A methionine near the end of a surface helix is the residue to watch on this target. The same stretch of helix offers a phenylalanine, a serine and two lysines, so a binder lying here has to satisfy grease and positive charge side by side. The target is a VapC family toxin of a type II toxin-antitoxin system, from Moraxella boevrei; VapC toxins are typically RNA-cutting enzymes held in check by a partner antitoxin. The binder is a 71-residue helical miniprotein. All the structures here are computer models, and every shift in binding was a forecast, not a bench measurement.

Target sequence: MTGFLLDTNACILFLNGKSEPLQQKITQNLADIYLCDIVIMELFYGAYKSQHVAKNLAKVESFSKMFPILTFNEQIAKISGEIRANLAKQGTPIGAYDVLIASTALYYDKIVITHNVKEFSRVTPLAWQDWQMEN

Starting binder sequence: MSAKEKKMKKIIKLLNFTVDGIENMVEDGNESKEEGIKLLKDKLENAKEQGVPEDHKLVKYAKAILKRFQQ

Co-folded model of the target and the binder:
Amino acid sequence: MTGFLLDTNACILFLNGKSEPLQQKITQNLADIYLCDIVIMELFYGAYKSQHVAKNLAKVESFSKMFPILTFNEQIAKISGEIRANLAKQGTPIGAYDVLIASTALYYDKIVITHNVKEFSRVTPLAWQDWQMEN
Amino acid sequence: MSAKEKKMKKIIKLLNFTVDGIENMVEDGNESKEEGIKLLKDKLENAKEQGVPEDHKLVKYAKAILKRFQQ
């Protein structure tokens, strides 16, 4: 069964009303959209540092309730350690939170939705799609 | 509630997030009024394509913001 894990930047871009292709793909796939703990943490960070903290906290809470949340666990921590070590050996590290998002997607067998294709494509055998591209 | 009605309610809620987001981006100075106008017109067209009635509160909300940006 197909499932899509939105990365943090996809969530932010969507919430800001930017990218018609992204919005169309989200609405077309509503039943198969997931969030994860790491993405939620980053969205709350954005809300806490924003010009409108209370309003943006409420928005993040409301948005996060629309989709199932994939929870981090010890098995994902083990996967994350392996991925990070492998990327370091290849000389192609990615952001620490991106490793955790990728590991969550691998554990739960989800496709990562991201525009950061350069970094996420370094994680094998991660499935990913870029919904900000037309077509 | 039918599956079709549940999907429509989710679509409306998602569109409402995007309309609110465009307003905030323009008012906070993170987006131009010109681009905000374009984005809002796109959201109104999307709502129409999804079957949201022209008198729905989402449509009225978006149109009110659009009118304010065009002043």
């Amino acid at each position: 069964m197909t499932g899509f894990l939105l990365d943090t930047n996809a969530c932010i871009l969507f919430l800001n009303g930017k990218s018609e292709p992204l919005q169309q793909k989200i609405t077309q796939n509503l039943a198969d959209i997931y969030l994860c703990d790491i993405v939620i943490m980053e969205l709350f960070y954005g809300a806490y540092k924003s010009q409108h903290v209370a309003k943006n906290l409420a928005k993040v809470e409301s948005f996060s309730k629309m989709f199932p949340i994939l929870t981090f666990n010890e098995q994902i921590a083990k996967i994350s350690g392996e991925i990070r070590a492998n990327l370091a050996k290849q000389g192609t590290p990615i952001g620490a939170y991106d490793v955790l998002i990728a590991s969550t997607a691998l554990y739960y067998d989800k496709i990562v939705i991201t525009h950061n294709v350069k970094e996420f494509s370094r994680v094998t055998p991660l499935a990913w799609q870029d919904w900000q591209m037309e077509n | 509630m039918s599956a079709k009605e549940k999907k429509m309610k989710k679509i409306i809620k998602l569109l409402n997030f995007t309309v609110d987001g465009i307003e905030n981006m323009v008012e906070d100075g993170n987006e131009s009024k010109e681009e905000g106008i374009k984005l809002l017109k796109d959201k109104l067209e999307n709502a129409k394509e999804q079957g949201v009635p022209e008198d729905h509160k989402l449509v009225k909300y978006a149109k009110a913001i659009l009118k304010r940006f065009q002043q």

That methionine is the target's Met66. In the starting model, four residues of the binder's first helix met it: Lys10, Lys13, Leu14 and Phe17. Phe17 also lay against the target's Leu15, Lys59, Ser62 and Phe63, while Leu14 reached Phe14, Leu30 and Phe67. Further along that helix, binder Asp20 formed salt bridges with target Lys55 and Lys59, and Asn24 hydrogen-bonded to Lys55. The binder's second helix added Lys43, paired with target Glu20, and Asn46, hydrogen-bonded to the same glutamate. Substitutions were tested in small groups, each group on the working design, meaning the best so far.

The first design carried p.Phe17Tyr/p.Thr18Pro/p.Lys43Phe and was predicted to impair binding severely, so the starting binder remained the working design. Phe17 and Thr18 sat mid-helix, Thr18 against target Phe14 and Gly17, and Lys43 held Glu20 and Gln23 from the second helix. The model gave no dependable placement for the replacements. Proline is a likely contributor, since it disrupts hydrogen bonding within a helix, but the three changes were not separated.

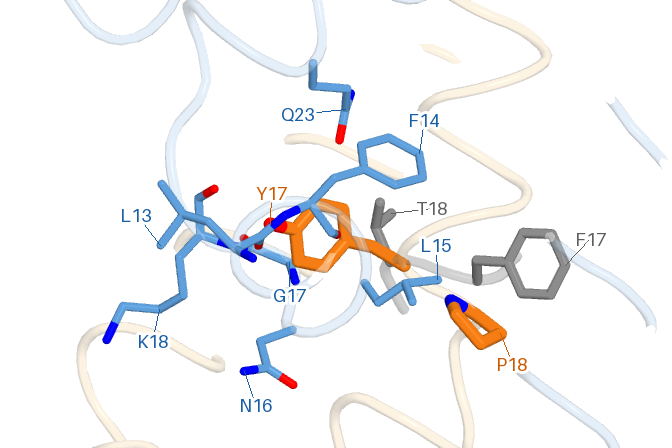
Binder p.Phe17Tyr and p.Thr18Pro laid onto the earlier design's pose, with the old side chains gray, the new ones orange and target residues, including Phe14, Leu15 and Gly17, blue. Throughout, dashed lines are the polar contacts of just the one model drawn; the text counts only contacts that most of the models share.

Next came p.Ile11Met/p.Asn46Met, one substitution on each helix. This design was expected to reduce affinity greatly and was set aside. Met11 gained packing on target Thr27, where Ile11 had only grazed Leu30. Met46 gave up the hydrogen bond to Glu20 and made only slight contact with Thr27. Other contacts were gained nearby, so the contacts alone do not account for so large a drop.

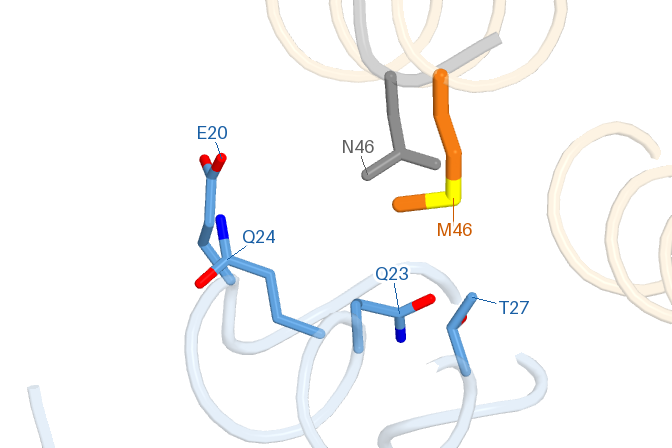
Binder p.Asn46Met near target Glu20, Gln23, Gln24 and Thr27.

The p.Leu14Tyr/p.Asp28Glu design was also predicted to impair binding by a wide margin, and the working design stood. Leu14 had been buried among target Phe14, Leu30, Met66 and Phe67; Asp28, lower on the same helix, had hydrogen-bonded to His52. Neither new side chain could be placed reliably. Tyrosine is bulkier than leucine and carries a polar hydroxyl, which may have suited that greasy pocket poorly.

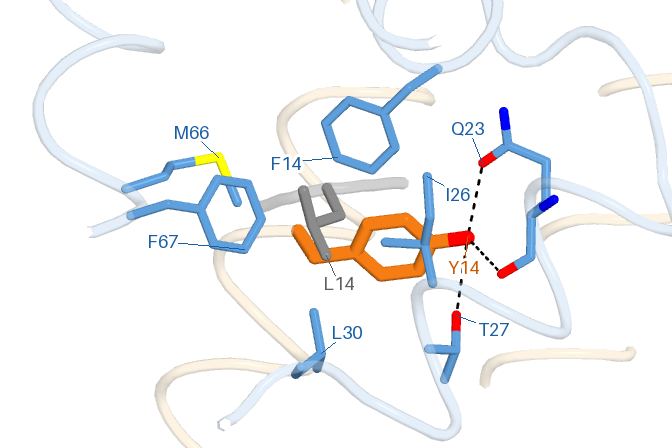
Binder p.Leu14Tyr near target Phe14, Leu30, Met66 and Phe67.

With p.Phe17Trp/p.Asp28Asn/p.Gln50Arg, affinity was expected to be reduced sharply, and nothing was carried forward. Position 17 faced target Leu15, Lys59, Ser62, Phe63 and Met66, position 28 faced His52, and Gln50 on the second helix had only brushed Thr27. The modelled interface was again too uncertain to read. Tryptophan's extra size at the crowded position 17 is one plausible problem, though the other two changes came with it.

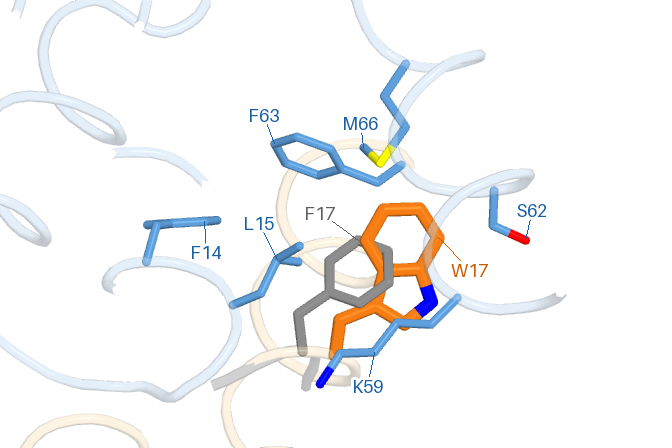
Binder p.Phe17Trp near target Leu15, Lys59, Ser62, Phe63 and Met66.

The design with p.Lys9Glu/p.Phe17Met/p.Asp42Asn was predicted to leave binding about the same, and the working design was kept. Position 9 made no lasting contact before or after. Met17 still covered target Leu15, Ser62, Phe63 and Met66, losing only Lys59. On the second helix, Asp42 had sat near target Glu20, a like charge, whereas Asn42 hydrogen-bonded to it. Methionine is also large and hydrophobic, which probably explains why so much of the packing survived.

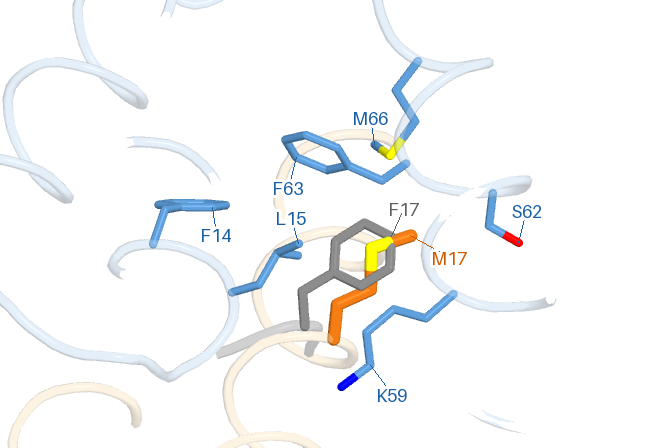
Binder p.Phe17Met near target Leu15, Lys59, Ser62, Phe63 and Met66.

Then p.Asn24Asp/p.Asn46Phe was predicted to improve binding, and this became the working design. Asn24 had hydrogen-bonded to target Lys55; Asp24 formed a salt bridge with it and also packed against His52. Asn46 had hydrogen-bonded to Glu20; Phe46 instead lay on Gln23 and Thr27. The negative charge opposite a lysine probably helped, but the pair was tested together, so neither substitution can claim the gain.

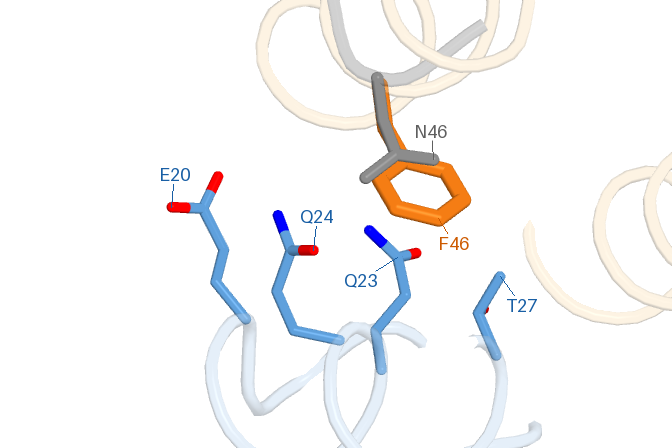
Binder p.Asn46Phe near target Glu20, Gln23, Gln24 and Thr27.

On that new background, p.Leu14Ile/p.Phe17Leu was expected to reduce affinity greatly, and it was dropped. Ile14 kept target Phe14 and Met66 but lost Phe63. Leu17 kept Leu15, Lys59 and Phe63 but lost Ser62, Met66 and a hydrogen bond from the binder's own backbone to Lys59. Leucine is smaller than phenylalanine, so it probably filled the site less completely.

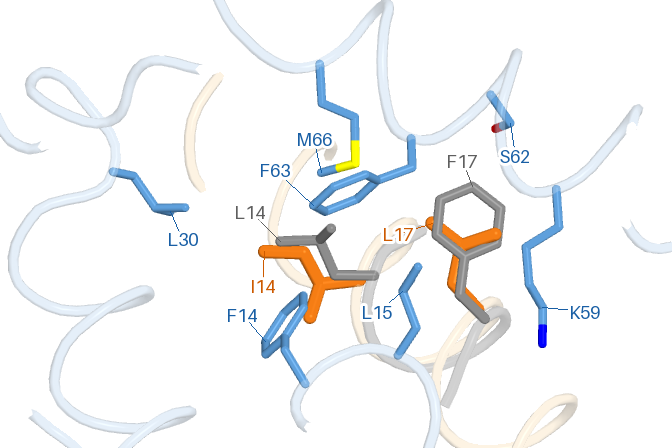
Binder p.Leu14Ile and p.Phe17Leu near target residues including Phe14, Leu15, Phe63 and Met66.

The p.Asp20Glu/p.Phe46Ile design was predicted to impair binding, and the working design did not change. Asp20 had bridged both Lys55 and Lys59 of the target; Glu20 of the binder kept the salt bridge to Lys59 but only packed on Lys55. Ile46 lost the packing on Thr27 and nearly all of that on Gln23. The missing charge pair may have mattered, but the weaker contact at position 46 is an equally fair suspect.

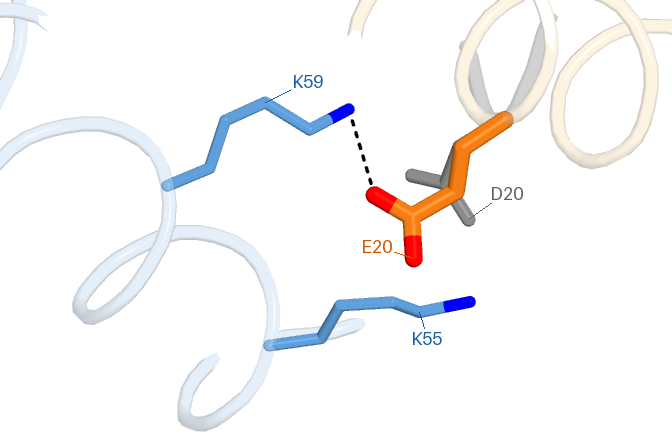
Binder p.Asp20Glu near target Lys55 and Lys59.

For p.Leu14Gly/p.Gly21Lys/p.Phe46Leu, affinity was expected to fall heavily, and the design was not adopted. Leu14 had packed on target Phe14, Phe63 and Met66, and Phe46 on Gln23 and Thr27, while Gly21 only skimmed Leu15, Asn16 and Lys59. No trustworthy arrangement of the new residues emerged. Glycine has no side chain to fill the space Leu14 had occupied, a likely part of the loss.

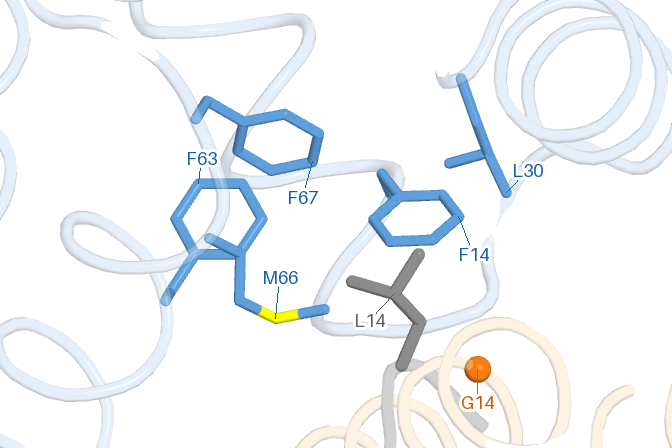
Binder p.Leu14Gly laid onto the earlier design's pose, near target Phe14, Leu30, Phe63, Met66 and Phe67.

Three first-helix substitutions followed, p.Lys10Met/p.Ile22Val/p.Met25Gln, and together they were predicted to improve binding; they were carried forward. Met10 stayed on target Leu30 and Met66 but gave up Lys10's hydrogen bond to the Met66 backbone. Val22 packed on Gly17, which Ile22 had only skirted, and Gln25 held the same two neighbors, Asn16 and Lys18, as Met25. An uncharged side chain should suit Leu30 and Met66, yet the gain cannot be assigned to any one change.

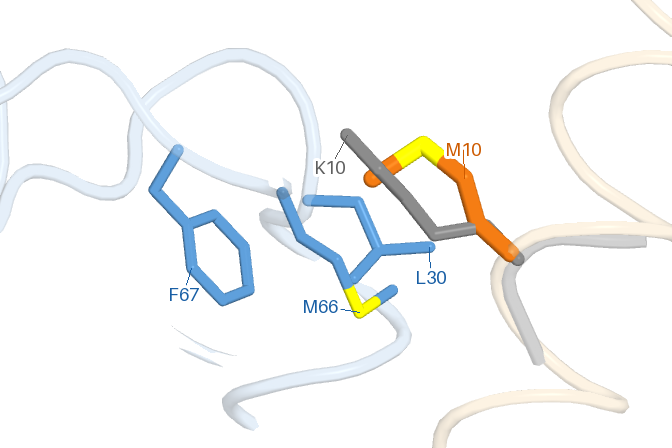
Binder p.Lys10Met near target Leu30, Met66 and Phe67.

The p.Phe17Ser/p.Phe46Glu design was expected to reduce affinity drastically, leaving the working design in place. It replaced an aromatic residue on each helix: Phe17, against target Leu15, Lys59, Ser62, Phe63 and Met66, and Phe46, against Gln23 and Thr27. The model could not settle on a pose for either newcomer. Serine is small and polar, so it probably could not replace Phe17's hydrophobic packing.

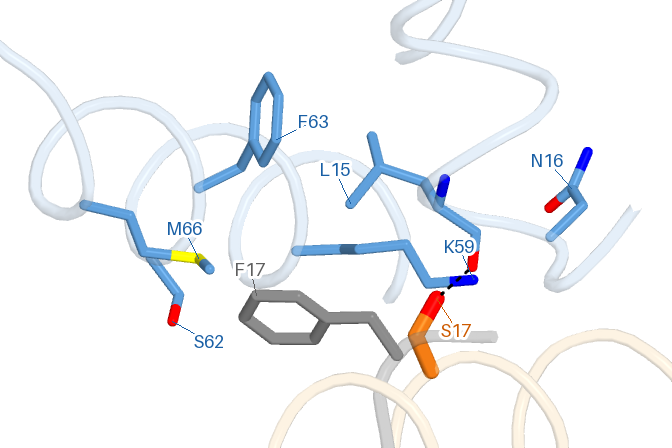
Binder p.Phe17Ser near target Leu15, Lys59, Ser62, Phe63 and Met66.

With p.Met10Phe/p.Gly21Tyr/p.Asp28Glu, binding was predicted to be badly impaired, and the design was rejected. On paper it gained contacts: Phe10 added target Phe14 and Thr27 to Leu30 and Met66, Tyr21 reached Asn16 and Lys18, and Glu28 held on to His52. Yet Leu14 lost its packing on Phe63 and Met66. The bulk of the new aromatic rings may have disturbed that core, though the contacts do not prove it.

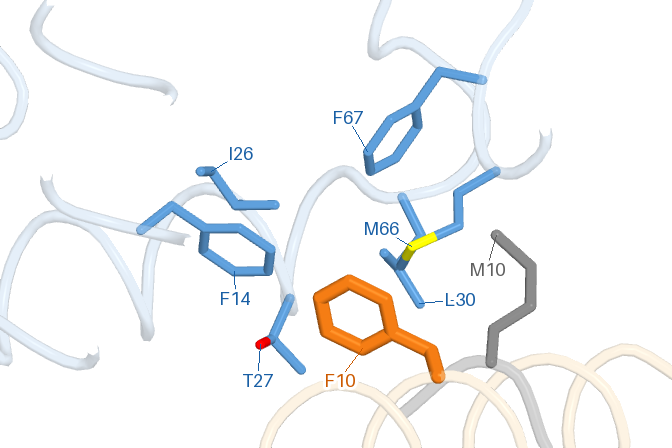
Binder p.Met10Phe near target Phe14, Thr27, Leu30 and Met66.

The p.Met10Lys/p.Phe17Met/p.Asp42Asn design was predicted to bind about as well as the working design, which was retained. Lys10 packed on target Leu30, Met66 and Phe67 and regained the hydrogen bond to the Met66 backbone. Met17 lost Met66 but kept its other neighbors, and Asn42 hydrogen-bonded to Glu20, where Asp42 had faced a like charge. Lysine's long carbon chain can lie on hydrophobic residues, which may be why it was tolerated here.

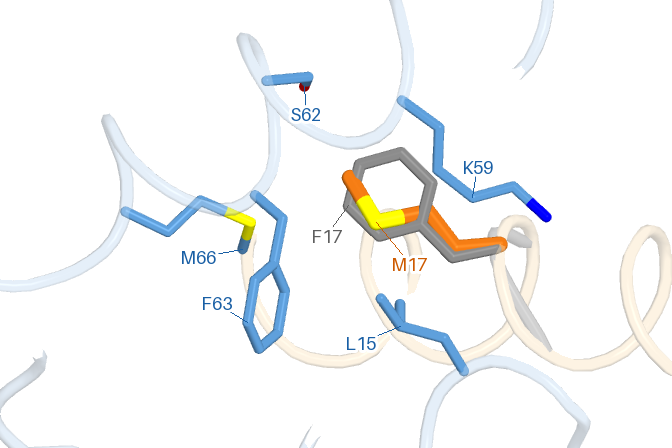
Binder p.Phe17Met near target Leu15, Lys59, Ser62, Phe63 and Met66.

The p.Lys13Glu/p.Asn30His design was likewise expected to leave affinity roughly unchanged, so it did not displace the working design. Glu13 lost the hydrogen bond to target Ser62 but still packed on Met66. In the loop after the first helix, His30 touched Lys18 and Gln51 only lightly, much as Asn30 had touched Lys18. The kept packing on Met66 may have offset the lost hydrogen bond.

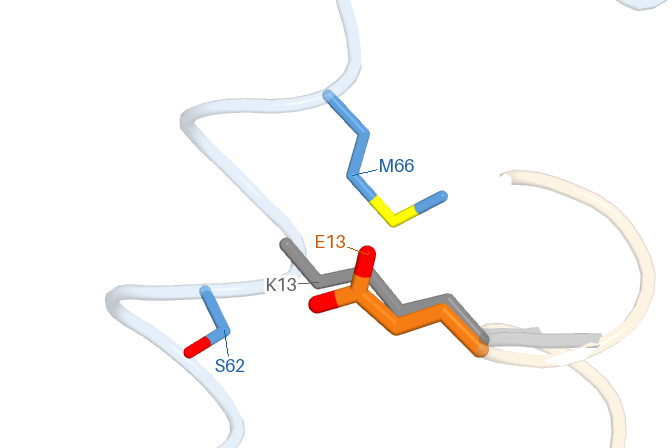
Binder p.Lys13Glu near target Ser62 and Met66.

In p.Met10Tyr/p.Asp20Met/p.Asp24Leu, binding was predicted to be impaired profoundly, and the working design stayed. Tyr10 packed on target Leu30, Met66 and Phe67 and hydrogen-bonded to the Met66 backbone. Met20 kept only packing on Lys59, and Leu24 packed on His52 and Lys55. Both aspartates' salt bridges to the lysines were gone, the likeliest reason for the drop, although Tyr10 was changed at the same time.

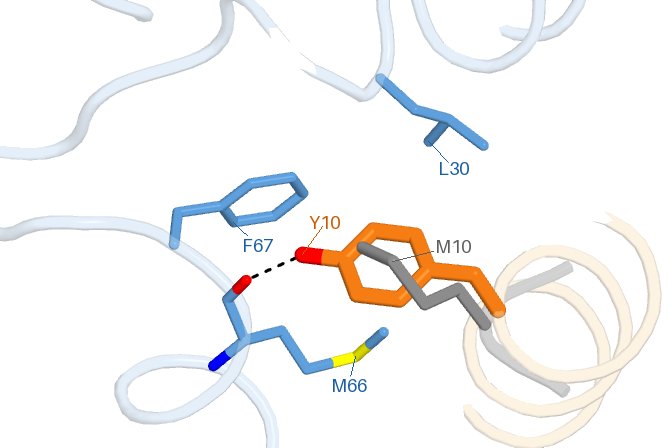
Binder p.Met10Tyr near target Leu30, Met66 and Phe67.

The p.Asp20Ser/p.Gly21Leu/p.Asp24Gln design was expected to reduce affinity by a large amount and went no further. The two aspartates had both been paired with target Lys55, and Asp20 with Lys59 as well; Gly21 between them had made only glancing contact. The new side chains had no reliable modelled position. Serine and glutamine are uncharged and cannot form those salt bridges, but leucine at position 21 may also have contributed.

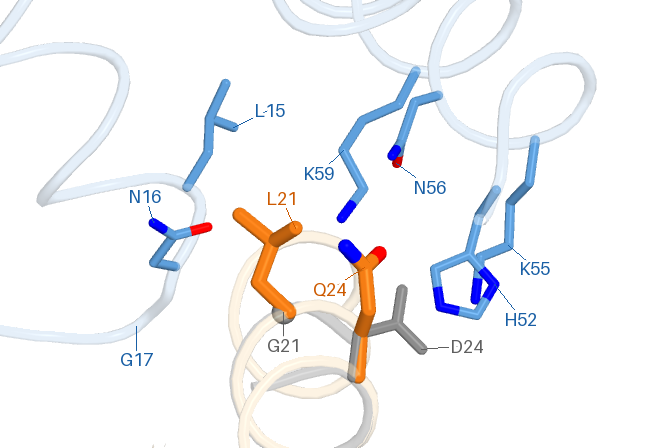
Binder p.Gly21Leu and p.Asp24Gln laid onto the earlier design's pose, near target residues including Asn16, His52, Lys55 and Lys59.

For p.Met10Leu/p.Asp24Ala, binding was predicted to be impaired, and the working design was unchanged. Leu10 only grazed target Leu30 and Met66, and Ala24 touched nothing steadily, losing both the packing on His52 and the salt bridge to Lys55. Alanine is short and uncharged, a reasonable explanation for part of the loss, with the weaker fit of Leu10 as another.

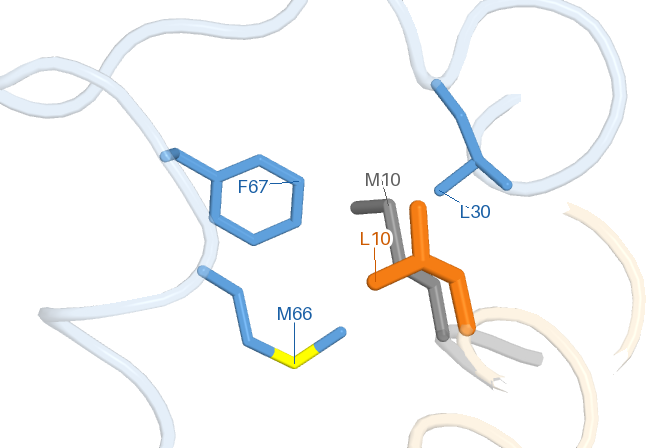
Binder p.Met10Leu near target Leu30, Met66 and Phe67.

The p.Asp20Trp/p.Asp24Gln design was expected to reduce affinity, and it was not carried forward. Trp20 still packed on target Lys55 and Lys59, and Gln24 on His52, but every salt bridge from these two positions had vanished. Packing on the lysines probably did not make up for the lost opposite charges.

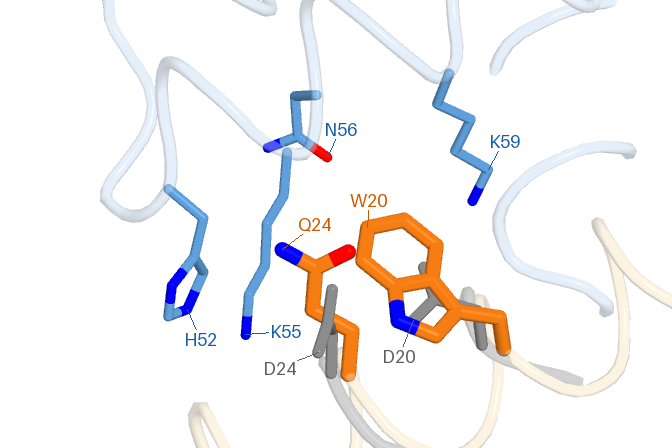
Binder p.Asp20Trp and p.Asp24Gln near target His52, Lys55, Asn56 and Lys59.

The best design overall was therefore the one carrying p.Lys10Met/p.Ile22Val/p.Asn24Asp/p.Met25Gln/p.Asn46Phe, predicted to bind far better than the starting binder.

Final binder sequence: MSAKEKKMKMIIKLLNFTVDGVEDQVEDGNESKEEGIKLLKDKLEFAKEQGVPEDHKLVKYAKAILKRFQQ

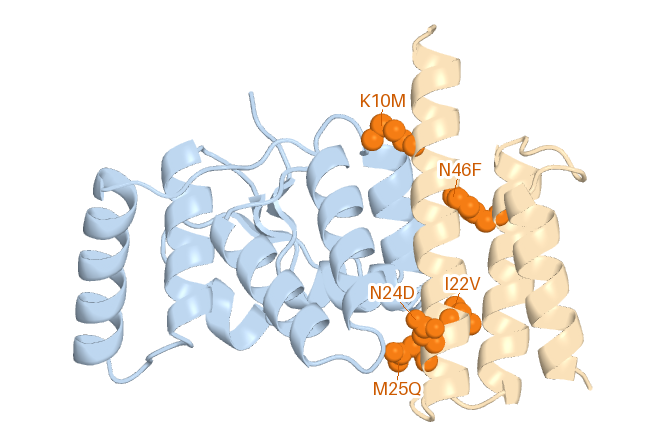
The whole final complex, with the target pale blue, the binder pale orange and the side chains that differ from the start shown as orange spheres.

Taken together, the predictions favor a first helix with a hydrophobic face and an acidic stretch. At position 17, facing target Leu15, Ser62, Phe63 and Met66, they favor a large hydrophobic side chain: phenylalanine was best, methionine held up twice, and designs with tyrosine, tryptophan, leucine or serine all fell far behind. Leucine at 14 looks just as hard to replace, since designs with tyrosine, isoleucine or glycine there all lost heavily, though always alongside other changes.

Opposite target Lys55 and Lys59, the predictions favor aspartate at both 20 and 24. Every design that removed a negative charge from the final pair scored worse, and even glutamate at 20 came with a loss. At position 10, over Leu30 and Met66, a long, flexible side chain is favored: methionine or lysine served, while designs with phenylalanine, tyrosine or leucine did worse. At position 46, near Gln23 and Thr27, phenylalanine is favored over the methionine, isoleucine, leucine and glutamate tried, again with other changes in the mix.

Some positions look forgiving. Asparagine at 42 and glutamate at 13 appeared in designs that held level. The changes to avoid are those that strip charge from the lysine-facing aspartates, shrink or overfill the packing around Met66, or put a proline mid-helix, though that last caution rests on one design with several substitutions.